The binder, a nanobody, covers a patch of helix and the neighbouring strands and loops on its target, an ArsC family protein from Alphaproteobacteria. The structures and binding effects described here may be plausible, but all are computed rather than measured.

Target sequence: MSMAATMKNNLTIYALKTCDSSKKAISSLRVAGHEVLVVDVRADGVSDDLLASWLALHGADVMINRKSTTWRNFDEATKAESPLALLRAHPTLMKRPVIVDGDHVHVGWGKDVQTAFSI

Starting binder: QLQLVESGGGLVQAGGSMRLSCAASGSITGYLYGWHRQAPGKQRELVAAIMGDGTYWDDSVKGRFTISRDNTKNTVYLQMNSLKVEDTAVYYCARINVFRIPVETYWGQGTQVTVSS

Co-folded model of the target and the binder:
């Protein structure tokens, strides 16, 4: 593992502080030598412009966790709201973590994201 | 330095259509472009955004407004159809570098859209 190559990438991770996959991602990325800034999306918020950019890059099907308890408890009128409105009002819907690495945005902590960071 | 010049605003009857243009002085690729609007006494709000081939819009304009771009002209467009009096506002083009911390935003000077009944 090359610490010098990874130390040039300052990462911002948008997450909920109670999310296990986000905790794993943060820990793994710090062990790999990355500088990691964590933003708690519930406590600190995420601007409409950032949410719009993630929705434009990845789409609503990726960004909204429709398997979450929050989603399952919605009525049909709420489910029909725009993805931006849903994510603004309900941070627990957001697929997490969102990892910003320079000009690239990764979503989740699946195998392909781990491979992108050589983990 | 970056310049963003909005054009195409003016007076239109309710139910009508209008196209706004945002000409950038440099390449528009790699940035989020947003159309925001500010009605009298209200906060500026995001209306629609485009980045790459992806687009997004606010619920209040869904189905009526379309955002698009022409990379060869470095221009972003907002096509506004079925206009309502409530759409009356100053419309601002913004270039947003979402990869900066904090997010870096450059604003145009705005163009007035007035929808009469």
């Amino acid at each position: 593992m090359s610490m010098a190559a990874t130390m040039k990438n300052n990462l911002t991770i948008y997450a909920l502080k109670t999310c296990d996959s986000s905790k794993k991602a943060i820990s793994s990325l710090r062990v790999a030598g990355h500088e990691v800034l964590v933003v708690d999306v519930r406590a600190d918020g995420v601007s409409d412009d950032l949410l719009a950019s993630w929705l434009a890059l990845h789409g609503a099907d990726v960004m909204i966790n429709r398997k979450s308890t929050t989603w399952r408890n919605f009525d049909e009128a709420t489910k029909a709201e725009s993805p931006l409105a849903l994510l603004r009002a309900h941070p627990t819907l957001m697929k997490r973590p969102v990892i910003v690495d320079g000009d690239h945005v990764h979503v989740g902590w699946g195998k392909d994201v781990q491979t992108a960071f050589s983990i | 330095q970056l310049q963003l010049v909005e054009s195409g605003g003016g007076l239109v009857q309710a139910g009508g259509s209008m196209r706004l243009s945002c000409a950038a002085s440099g390449s528009i690729t790699g940035y989020l472009y947003g159309w925001h609007r500010q009605a009298p006494g209200k906060q500026r709000e995001l209306v629609a955004a485009i980045m790459g081939d992806g687009t997004y819009w606010d619920d209040s304009v869904k189905g009526r407004f379309t955002i698009s771009r022409d990379n060869t002209k470095n221009t972003v467009y907002l096509q506004m159809n079925s206009l309502k009096v409530e759409d009356t506002a100053v419309y601002y083009c913004a270039r947003i570098n979402v990869f900066r911390i904090p997010v870096e935003t450059y604003w145009g000077q705005g163009t007035q859209v007035t929808v009469s009944s």

Numbering runs sequentially along each chain, not by an antibody scheme. At the outset, the binder's L32 and I96 lie against the target's helical D49, which also takes a hydrogen bond from framework H36. CDR2 meets the target's L55, L57 and P83, while CDR3 reaches from its L50 to T12 and the loop at G102 and D103.

## Round 1: F99Q

Does the F99Q variant represent an improvement in binding to the target?

Result: No; predicted binding is about the same. In CDR3, F99 rests on the target's G102 and D103, whereas glutamine keeps only G102. Elsewhere, binder I101 gains target L37 and binder V98 loses target S53, so the changes may offset one another. The start remains the running best.

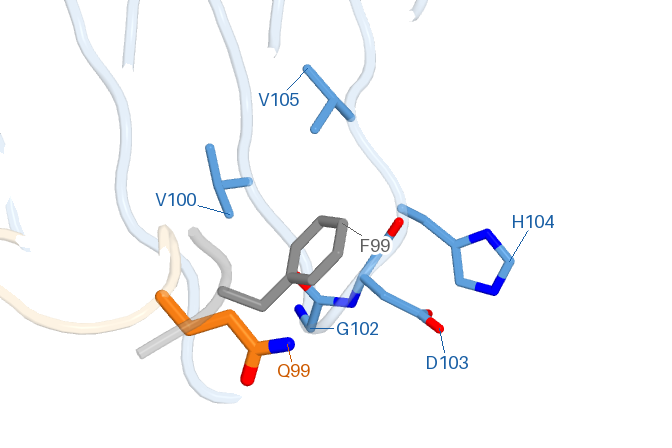
F99Q beside target G102 and D103, with the old side chain gray, the new one orange and target residues blue. Dashes in these pictures mark polar contacts in a single prediction; the discussion ignores those that don't recur across predictions.

## Round 2: V103L

Any binding penalty from V103L?

Result: None; the prediction is a bonus. Both side chains at this CDR3 position touch the target's helical L50. Leucine reaches farther and may fit that hydrophobic neighbour more snugly. V103L is carried forward.

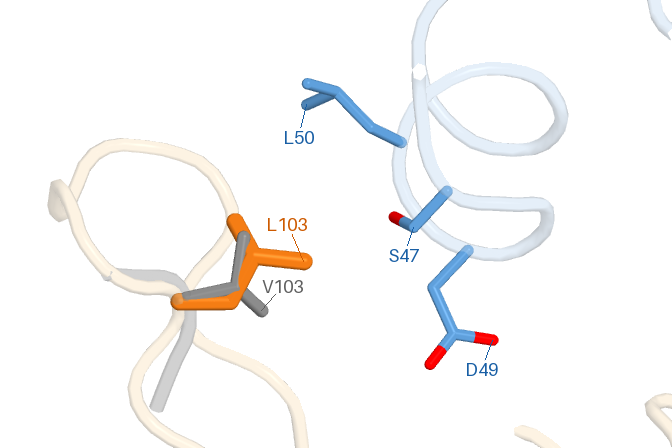
V103L with target S47, D49 and L50.

## Round 3: V98H

Is V98H harmful or helpful to the complex?

Result: Very harmful, as modelled. V98 in CDR3 sits against the target's helical S53, but the histidine variant cannot be placed reliably on the target. A larger, polar ring may not fit there. Valine stays.

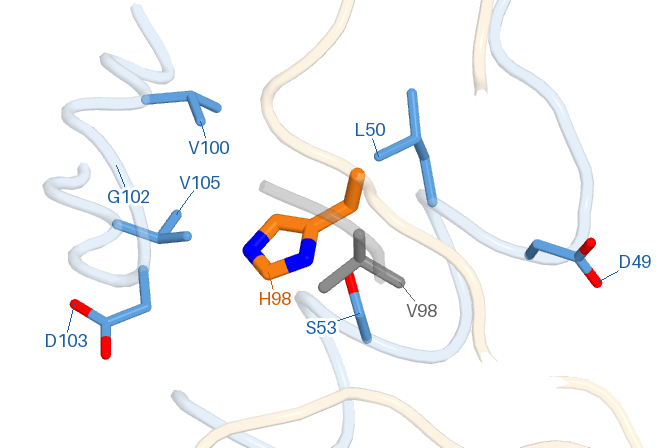
V98H among target D49, L50, S53 and V100.

## Round 4: Y33V

How would you characterise the binding outcome of Y33V?

Result: Improved predicted binding. Neither residue at this CDR1 position touches the target consistently, so contacts do not explain the gain. An effect on the binder's own loop shape is possible. Y33V joins the running best.

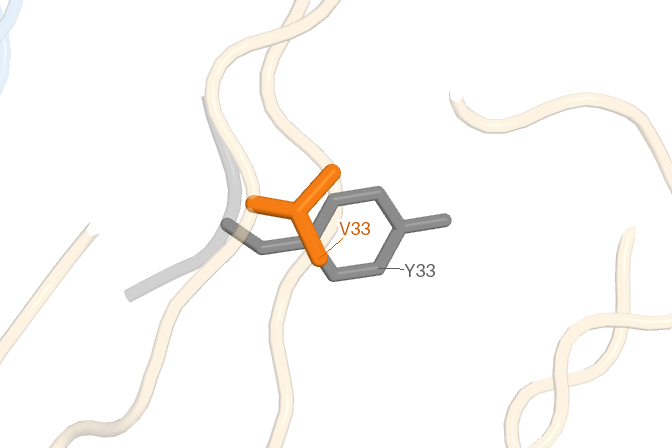
Y33V, with no target residue near enough to be drawn.

## Round 5: Y56R

How would you rate Y56R as a modification to the binder?

Result: Severely harmful to binding, the prediction says. In the running best, Y56 of CDR2 lies against the target's A52 and L84. With arginine, no dependable binding arrangement emerges, perhaps because a flexible, charged side chain suits these nonpolar partners poorly. The edit is dropped.

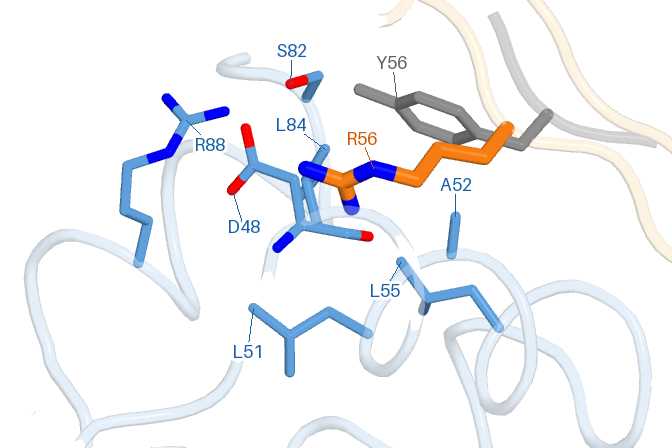
Y56R laid onto the earlier design's pose, near target A52, L55 and L84.

## Round 6: I96L

Does I96L improve binding to the target?

Result: No, a large predicted regression. Either isomer in CDR3 touches the target's D49, but contacts shift elsewhere. Binder M51 gains target A56, and binder Y56 hydrogen-bonds to the backbone of target L55 and A56. Meanwhile, Y56 leaves target L84, and framework D59 stops resting on target S82. The altered branching may tilt the binder unfavorably, and I96 is kept.

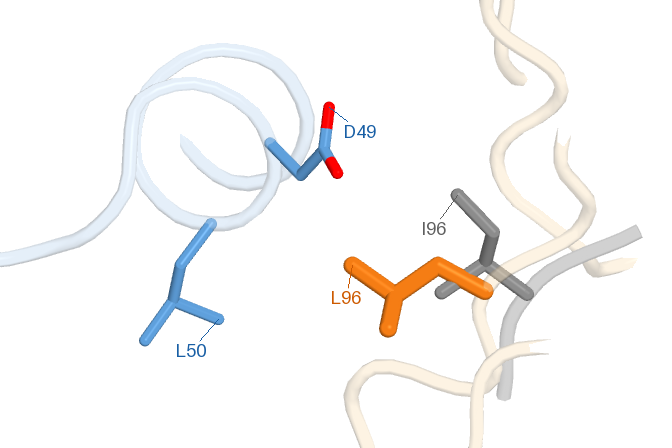
I96L beside target D49 and L50.

## Round 7: M51I

Does M51I carry any binding penalty?

Result: None; it brings a large computed bonus. Methionine in CDR2 touches the target's S53 and L57, while isoleucine touches only L57. A stiffer, branched side chain may suit that leucine better, though the contacts alone do not explain so large a gain. M51I is carried forward.

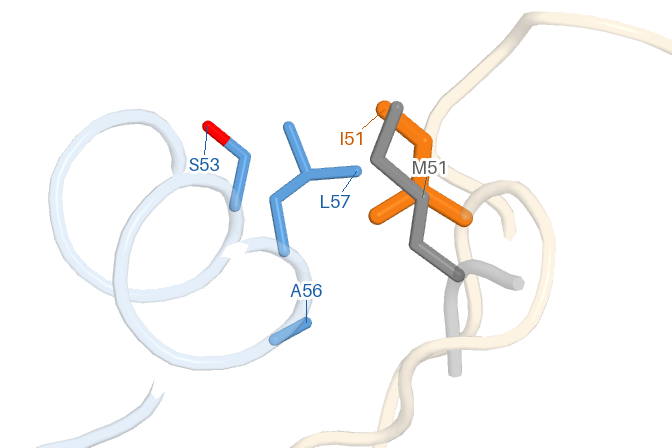
M51I with target S53, A56 and L57.

## Round 8: V98S

Does V98S harm or help the complex?

Result: It is predicted to harm it. Serine trades valine's packing against the target's S53 for a hydrogen bond to it, and binder Y56 loses target L55. The bond probably fails to repay the lost packing and the cost of taking a hydroxyl out of water. V98 remains.

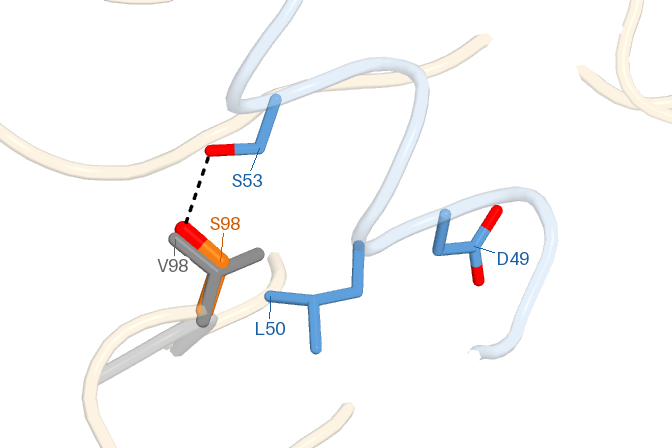
V98S near target D49, L50 and S53.

## Round 9: G54I

What is the binding outcome of G54I?

Result: Greatly impaired binding, as computed. G54 in CDR2 only grazes the target's A56, and the isoleucine variant has no trustworthy placement. There may be no room for bulk, or the loop may need glycine's backbone freedom. Glycine is retained.

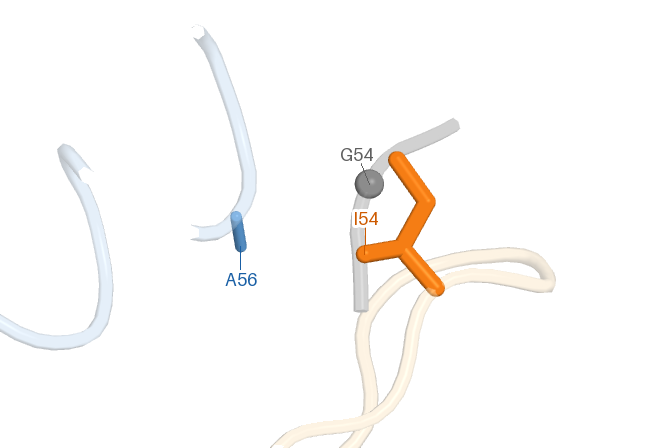
G54I beside target A56.

## Round 10: F99Y

How does F99Y rate as a modification?

Result: Neutral, most likely, for predicted binding. By now binder F99 lies across the target's V100, G102, D103 and V105. Tyrosine keeps these and hydrogen-bonds to the D103 backbone, while binder I51 gains target S53. The new bond may merely replace one to water. The running best keeps F99.

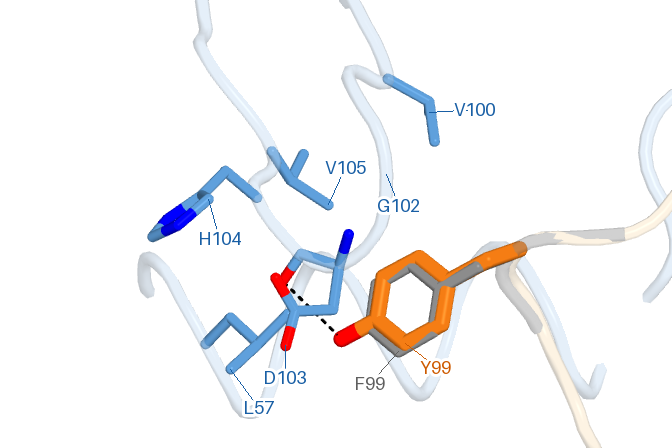
F99Y with target V100, G102, D103 and V105.

## Round 11: Y56L

Is the Y56L variant an improvement in binding?

Result: No, a modelled regression. Leucine preserves tyrosine's contacts with the target's A52 and L55 but misses L84. Together with the arginine result, this suggests that the site favors a broad aromatic ring. Y56 stays.

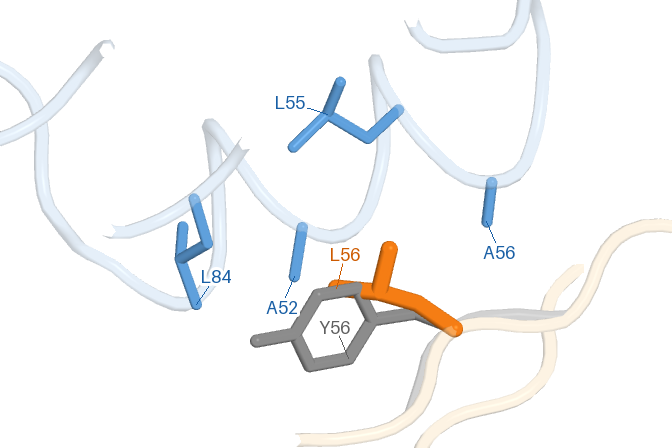
Y56L among target A52, L55, A56 and L84.

## Round 12: T55H

Any binding penalty from T55H?

Result: None to speak of is predicted, and no bonus either. Both residues at this CDR2 position only brush the target's A56, so their chemistry probably matters little. Binder I51 gains target S53 as binder Y56 loses target L55. The edit is not kept.

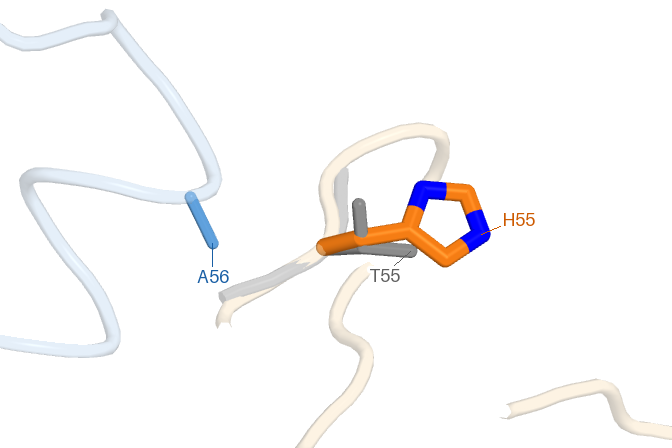
T55H near target A56.

## Round 13: G54W

Is G54W harmful or helpful to the complex?

Result: Strongly harmful in the prediction. Where glycine skimmed the target's A56, tryptophan covers A52, L55 and A56. Binder H36, L46 and F99 also gain packing on target D49, D48 and L57, respectively. However, binder Y56 loses A52 and L55, and binder I51 loses L57. The ring appears to displace more useful contacts, consistent with isoleucine also being too bulky here. G54 remains.

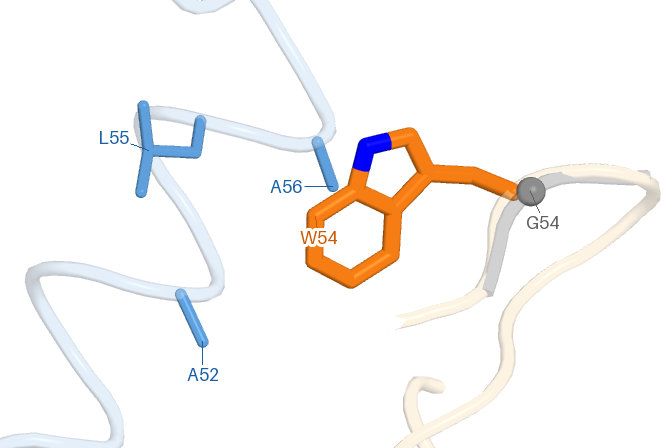
G54W with target A52, L55 and A56, the old binder laid onto the new pose.

## Round 14: I101H

How would you describe binding after I101H?

Result: Improved, by the computation. This CDR3 residue moves from the target's T12 to L37 and V39, all on strands, while binder Y56 loses target L55. Histidine's flat ring may lie well against those hydrophobic side chains. I101H enters the running best.

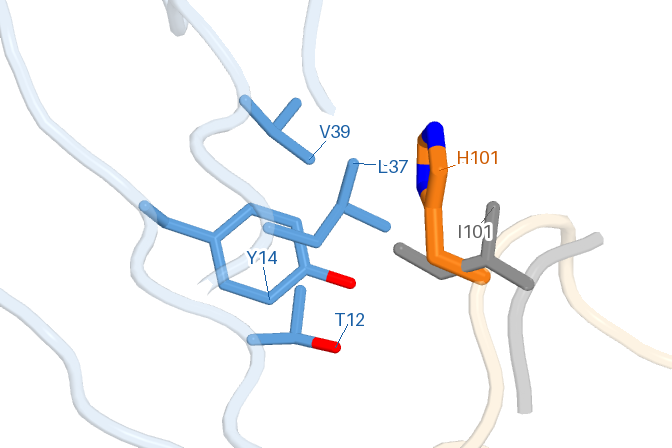
I101H with target T12, Y14, L37 and V39.

## Round 15: V98Q

How would you rate the effect of V98Q on binding?

Result: It is expected to be very harmful. Glutamine gives up valine's contact with the target's S53 and scarcely reaches L50 and V100. Binder F99 loses target V100 and V105, although binder I51 and Y56 gain target S53 and L55, respectively. A longer polar side chain seems to unseat its CDR3 neighbour. Valine is kept.

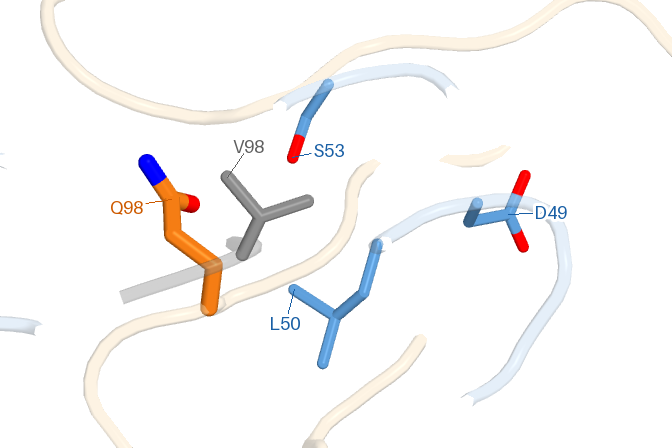
V98Q beside target D49, L50 and S53.

## Round 16: T55F

Does T55F represent an improvement in binding?

Result: No; modelled binding is roughly unchanged. Like threonine, phenylalanine makes only glancing contact with the target's A56, though binder I51 gains target S53. As with histidine, the ring apparently finds little to grip. T55 stays.

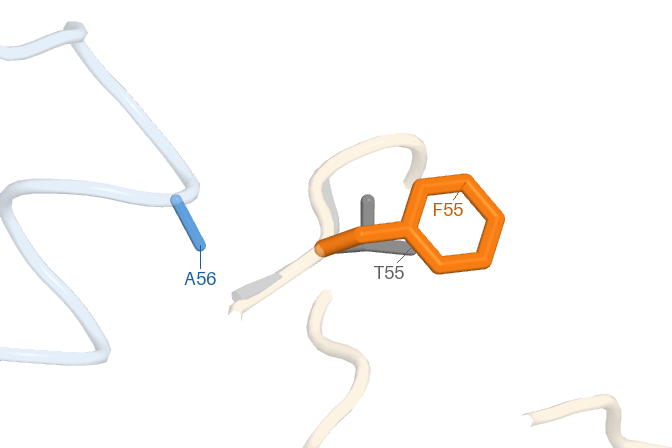
T55F next to target A56.

## The overall best

The best design carries Y33V, M51I, I101H and V103L, and its predicted binding is far better than the start's, with a confidently modelled interface.

Final binder: QLQLVESGGGLVQAGGSMRLSCAASGSITGYLVGWHRQAPGKQRELVAAIIGDGTYWDDSVKGRFTISRDNTKNTVYLQMNSLKVEDTAVYYCARINVFRHPLETYWGQGTQVTVSS

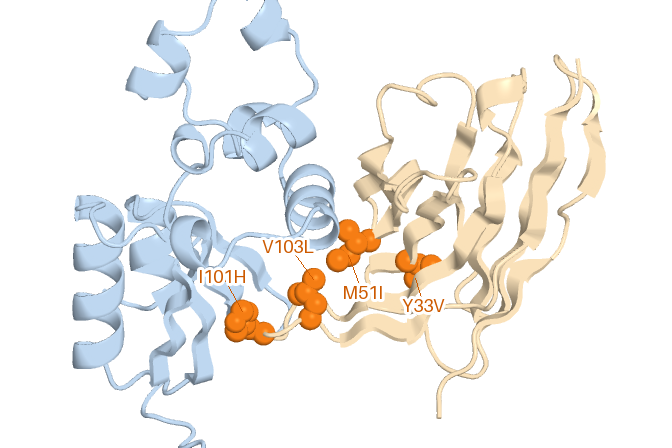
The whole final complex, with the target pale blue, the binder pale orange and side chains that differ from the start as orange spheres.

What does this target want from a binder? Along its helices, the predictions favor nonpolar side chains of particular shapes: binder I51 on target L57, I96 on target D49, V98 on target S53 and L103 on target L50. Binder Y56 adds an aromatic ring spanning target A52 and L84. The binder's L32 and H36 also meet target D49, and its D59 meets target S82, but no edit tests them.

Over the strands and loop, the predictions favor binder H101 against target L37 and V39. Binder position 99 accepts phenylalanine or tyrosine across target V100 and V105, and tolerates glutamine in the starting design. Binder position 55 is permissive, and valine is preferred to tyrosine at 33 despite making no steady contact.

On the binder, the predictions argue against bulk at G54, polar replacements for V98, removing the ring at Y56 and even swapping I96 for its isomer. In these models, added contacts or hydrogen bonds do not ensure a gain, least of all when they disturb existing packing.